A nanobody against a fungal phosphotransmitter protein

A histidine stands on one of the helices of our binding site, and it is the kind of residue that gives the target its name: the histidine-containing phosphotransmitter protein of Aureobasidium pullulans. Our binder is a nanobody. Every structure and every change in binding that we discuss is computed, and none is measured.

The target sequence: MPAADTRSEEGSSGLPDFGDTIDVATFEQILEMDDDEEEREFSKSIVFDFFQQADSTFDKMDDYLEKKDLAQLSALGHFLKGSSATLGMTKVKESCEKIQHYGAHKDETGTRDEPDDEVCLKNLKAVIAQAKQEFKVVERQLRKFYHDDE

The starting nanobody: QVQLVESGGGLVQAGGSLRLSCAASRRTSDFLLVAWFRQAPGKEREFVAKIESRDGTTTYGDSVKGRFTISRDNAEYLVYLQMDSLKPEDTAVYYCAALDTPRYGVYGIIELYWGQGTQVTVSS

Numbering runs sequentially along each chain, with no antibody scheme. At the outset, the nanobody's CDR3 loop lies across the target's helices, with I109 beside that histidine, H78, and I110 against target I46, F50, S83 and T86. CDR1 meets target F42, and the framework covers target E32 and M33. Each round makes replacements in the template, our best design so far, and is compared with it.

We begin with L33E in CDR1 and I109L and I110F in CDR3, which are predicted to weaken binding greatly. The calculation cannot place this variant reliably, so we have only the old contacts to reason from. L33 lies against target M33 and F42, a greasy spot for a charge, and a ring at 110 may be too bulky.

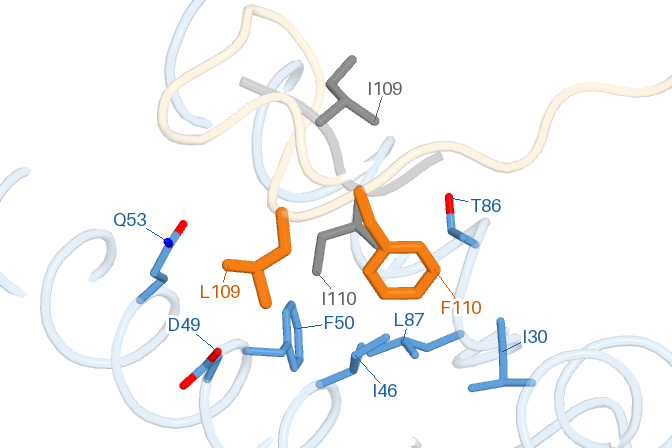
Binder replacements I110F and I109L near target I46, F50 and T86, with old side chains in gray, new ones in orange and target residues in blue. In every panel, a dashed line is a polar contact in that particular model; a bond that most other predictions lack is treated as absent in the text.

Round two combines L33A with E111P in CDR3, and the modelled interaction gets much weaker. Alanine keeps target F42 but gives up M33. CDR2 gains contacts, including a salt bridge from R54 to target D49, while I110 loses its packing against target T86. Proline restricts the backbone, so it may be disturbing its neighbor at 110.

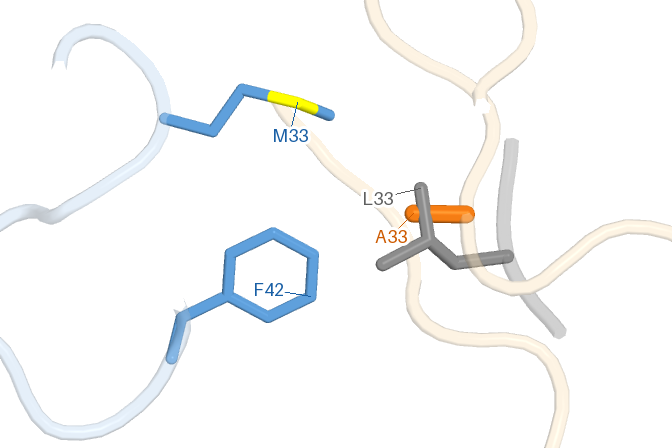
Binder L33A with target M33 and F42.

Next come L32I in CDR1 and L99Y and G108E in CDR3, a set disfavored by the calculation. Position 32 lets go of target F42. Tyrosine 99 meets target F42 and I46 just as leucine does, and residue 108 gains a backbone hydrogen bond to target Q53. The lost nonpolar contact or the larger ring could be the cost.

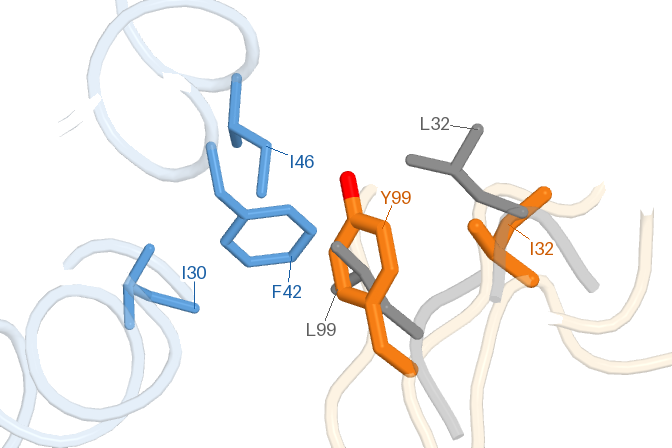
Binder L99Y and L32I with target I30, F42 and I46.

With L33P and I110S, the nanobody underperforms badly in silico. No trustworthy complex emerges. Serine is small and polar, probably a poor substitute for an isoleucine lying against target I46 and F50, and proline may distort CDR1.

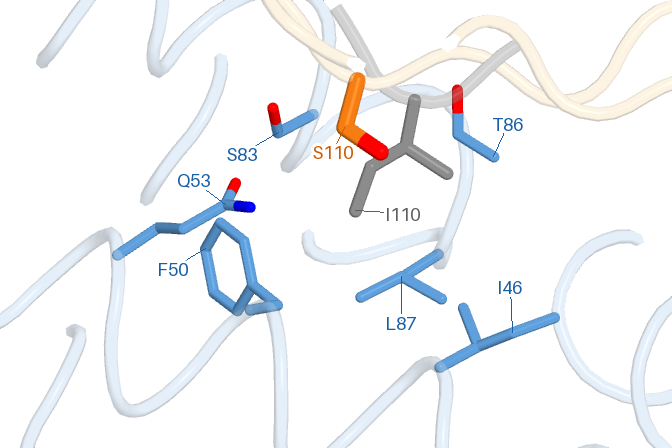
Binder I110S with target I46, F50, S83 and T86.

Round five brings Y107W, I109P and I110N, all in CDR3, and predicted binding is far weaker. Again the placement is uncertain. Tryptophan lacks the hydroxyl of Y107, which hydrogen-bonds to target K60, and asparagine makes 110 polar. Proline could also bend the backbone just where 110 hydrogen-bonds to target S83 and T86.

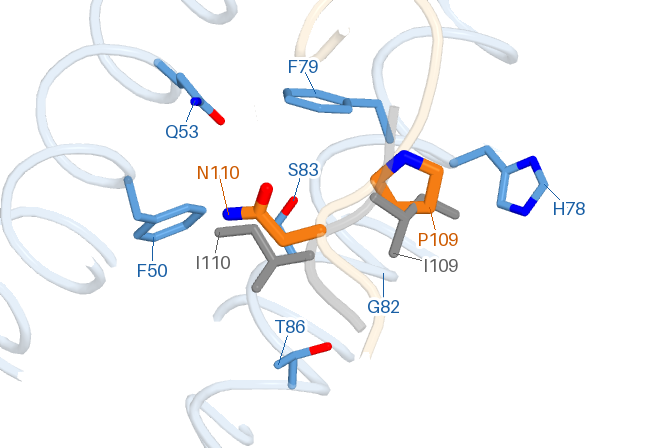
Binder I110N and I109P with target H78, F79, S83 and T86.

Now take G108R, I109T and I110V, which leave the modelled interaction about the same. Valine loses target F50 but keeps I46, S83, T86 and both backbone bonds. Threonine 109 retains only target F79, while the backbone of 108 bonds to target Q53. A smaller side chain at 110 seems acceptable when it stays nonpolar.

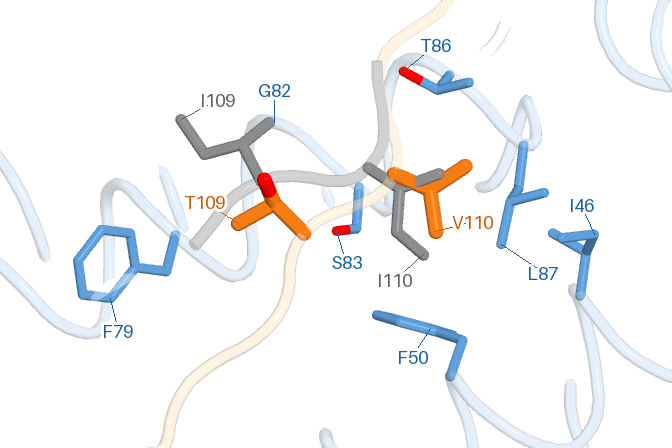
Binder I110V and I109T with target I46, F79, S83 and T86.

Round seven makes P102E, G108L and I110L in CDR3, and the calculation shows no real preference. Leucine 110 trades target F50 for L87 and preserves the backbone bonds. Position 102 leaves target Q53, and 108 only grazes the surface. The nanobody shifts, bringing Y104 onto target A75 and H78 and L99 onto target M33, so gains may offset losses.

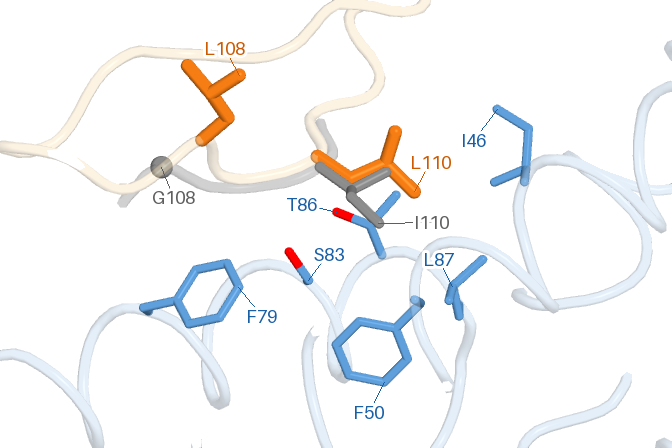
Binder I110L and G108L with target I46, F79, S83 and L87.

T59D in CDR2, together with I110T and E111D, is strongly disfavored by the calculation. There is no dependable model to inspect. T59 rests against target D35, so aspartate would put like charges together. Threonine has nearly the shape of valine, but brings a hydroxyl to the largely nonpolar surroundings of 110.

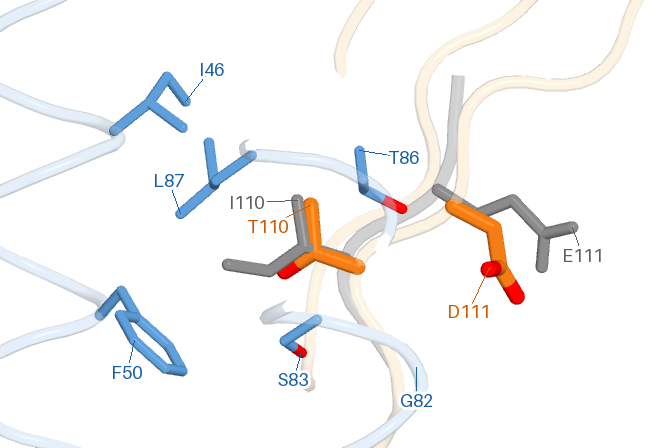
Binder I110T and E111D with target I46, S83 and T86.

Round nine pairs L33A with V106P in CDR3, and this is predicted to strengthen binding. Alanine again keeps only target F42, but now K50 in CDR2 reaches target M33 and F42, and L32 adds target I46. Position 106 has no stable contact before or after, so proline may help by shaping the loop. Round two shares L33A, which suggests that the accompanying replacement matters a great deal. We carry both forward in a new template.

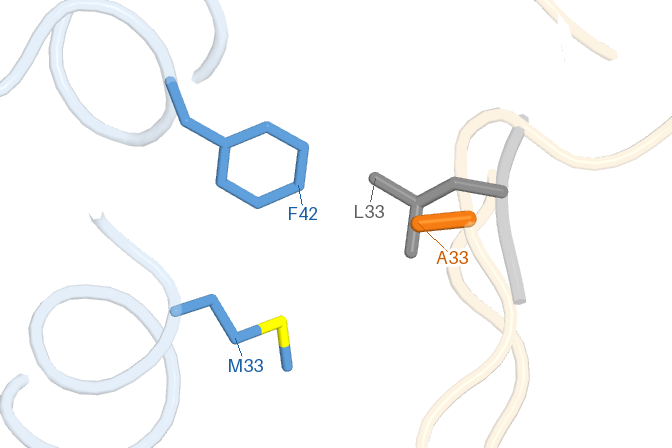
Binder L33A beside target M33 and F42.

On this template we make L32F, L99Y and P102V, and the modelled interaction gets far weaker. The complex is too uncertain to read. Both leucines lie against target F42 and I46, and two rings might crowd that shared surface. Valine also removes the proline that rests on target Q53.

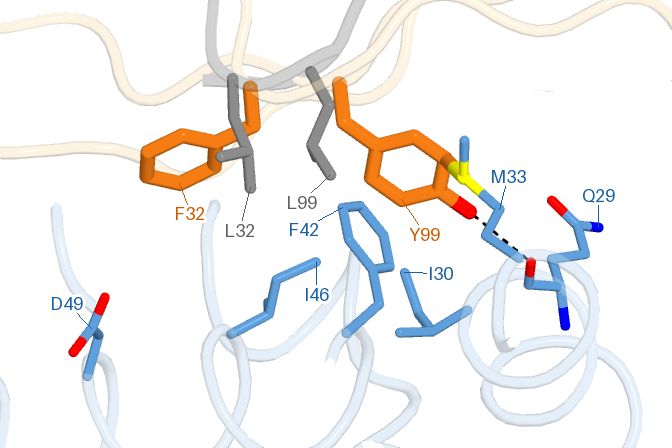
Binder L99Y and L32F with target M33, F42 and I46.

R103H, E111Y and L112K, all in CDR3, underperform by a wide margin in silico. Lacking a credible complex, we look at the template. R103 forms a salt bridge with target D49, which the shorter, mostly neutral histidine is unlikely to keep. Lysine would set a charge where L112 touches target M33.

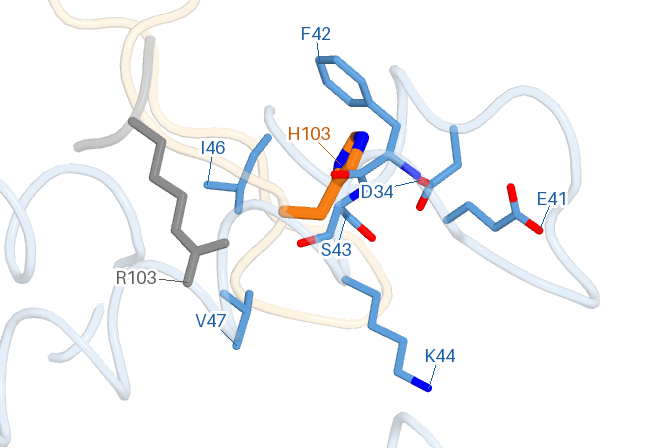
Binder R103H, with the variant laid onto the earlier design's pose, and target E41, F42 and I46.

Round twelve takes T58I and T59N in CDR2 along with L99Y, and predicted binding weakens sharply. Position 58 stays off the target, asparagine 59 keeps the hydrogen bond to target D35, and tyrosine adds target I30. Framework R45 gains a salt bridge to target E32. However, the binder's F47 loses target E32 and M33, and L112 loses M33 too. The ring may be displacing neighbors, although these contacts hardly explain so large a drop.

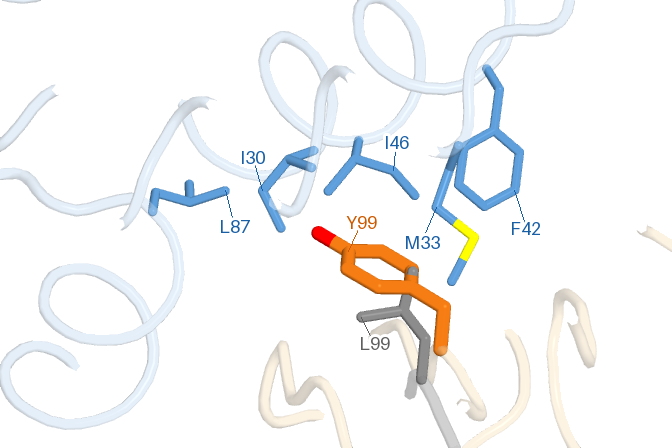
Binder L99Y with target I30, M33, F42 and I46.

For A33P, I109E and L112Y, the calculation is heavily unfavorable. It settles on no convincing arrangement. Glutamate would press a charge against target F79 and G82, where I109 sits. Proline may strain CDR1 beside target F42, and tyrosine may be too large beside target M33.

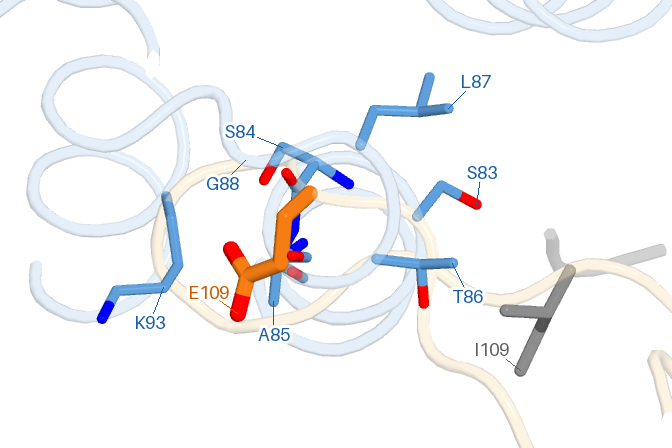
Binder I109E, with the variant laid onto the earlier design's pose, and target K81, S83 and T86.

Round fourteen changes CDR3 with T101Y, I110L and E111Q, and the variant outperforms the template in silico. Threonine 101 only brushes target I46, whereas tyrosine lies against target Q53 and hydrogen-bonds to it. Leucine 110 gives up target F50 but keeps its other contacts, and 111 still just skims target T86. The nanobody shifts, so Y107 gains target L76 and F79, while L32 loses its packing on target F42 and I46 and P102 leaves Q53. The new aromatic contacts plausibly help, though we cannot separate the replacements. All three join the template.

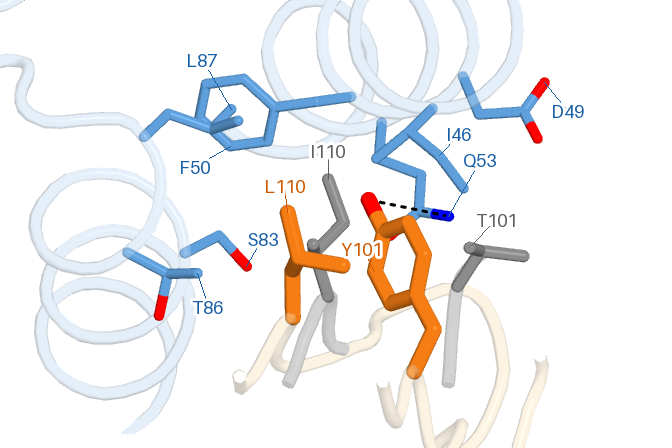
Binder I110L and T101Y with target I46, Q53, S83 and T86.

Then come L32I and G108L, with little change in predicted binding. Isoleucine restores contact with target F42 and I46, but 108 loses its backbone hydrogen bond to target Q53. The two effects may cancel, and we keep the template.

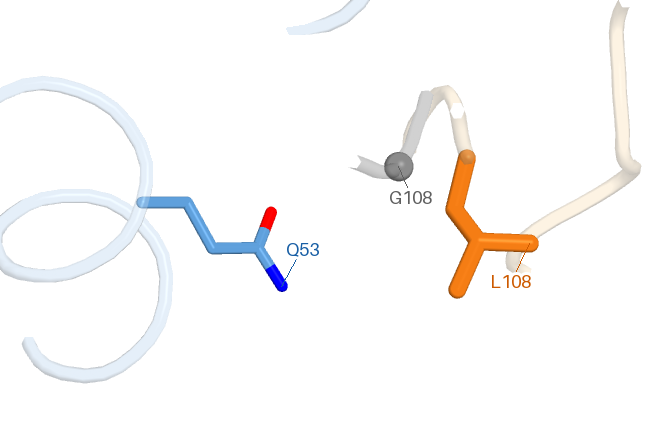
Binder G108L with target Q53.

L32T and L112G together are predicted to weaken binding severely. The position of the nanobody becomes doubtful. L32 makes only slight contact in this template, whereas L112 lies against target Q29 and M33. Glycine removes that side chain and loosens the backbone, making it the likelier cause.

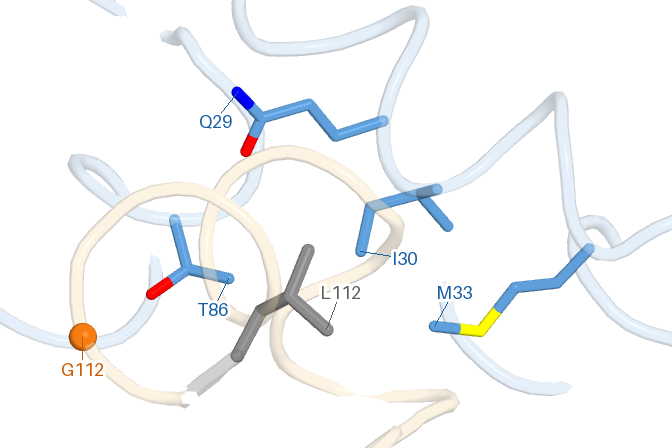
Binder L112G, with the variant laid onto the earlier design's pose, and target Q29 and M33.

Round seventeen combines L32I, D55S in CDR2 and P102E, and the modelled interaction gets stronger. Isoleucine again reaches target F42 and I46. Neither 55 nor 102 holds a lasting contact before or after. Framework F47 leaves target E32 and M33, while Y104 settles on target A75 and H78, as in round seven, which also contains P102E. Releasing that proline may let the loop rearrange, though no variant tests it alone. We keep all three.

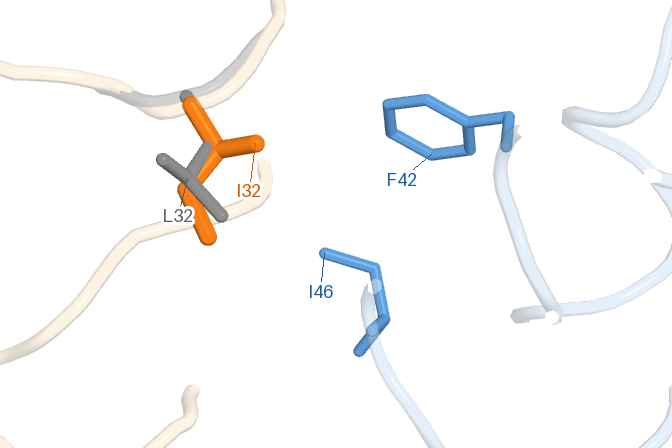
Binder L32I with target F42 and I46.

This is the best design overall, predicted to bind far more strongly than the start, and its interface is modelled with confidence. It carries L32I, L33A, D55S, T101Y, P102E, V106P, I110L and E111Q.

The final sequence: QVQLVESGGGLVQAGGSLRLSCAASRRTSDFIAVAWFRQAPGKEREFVAKIESRSGTTTYGDSVKGRFTISRDNAEYLVYLQMDSLKPEDTAVYYCAALDYERYGPYGILQLYWGQGTQVTVSS

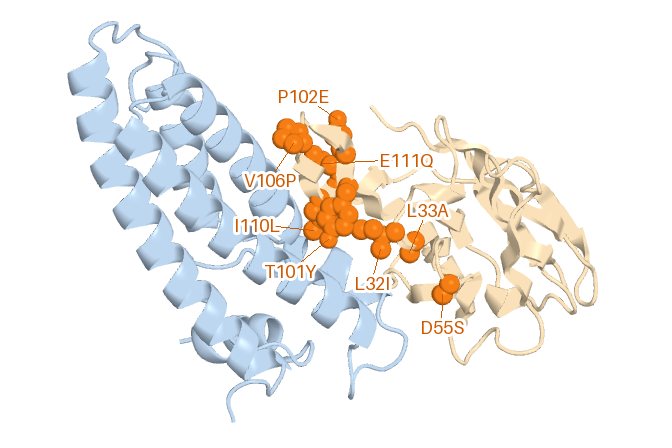
The whole final complex, with the target in pale blue, the binder in pale orange and side chains that differ from the start as orange spheres.

So what does this target want? The predictions favor an aliphatic side chain at binder position 110, against target I46, S83, T86 and L87, with its backbone hydrogen-bonded to S83 and T86. Leucine, isoleucine and valine all serve. Around target F42 and I46, they favor moderately sized nonpolar residues at 32 and 99, with room for alanine at 33. Tyrosines at 104 and 107 and isoleucine at 109 cover the helix bearing target H78 and F79. Leucine 112 meets target Q29, framework F37 covers target M33, R45 pairs with target E32, and neutral T59 sits by target D35.

The calculation disfavors every variant with a polar or aromatic residue at 110, tyrosine at 99, proline at 33, proline or glutamate at 109, or the leucine removed from 112. An acid at 59 also looks risky. Since the replacements always come in groups, these are patterns in the predictions, and the share of each one remains an inference.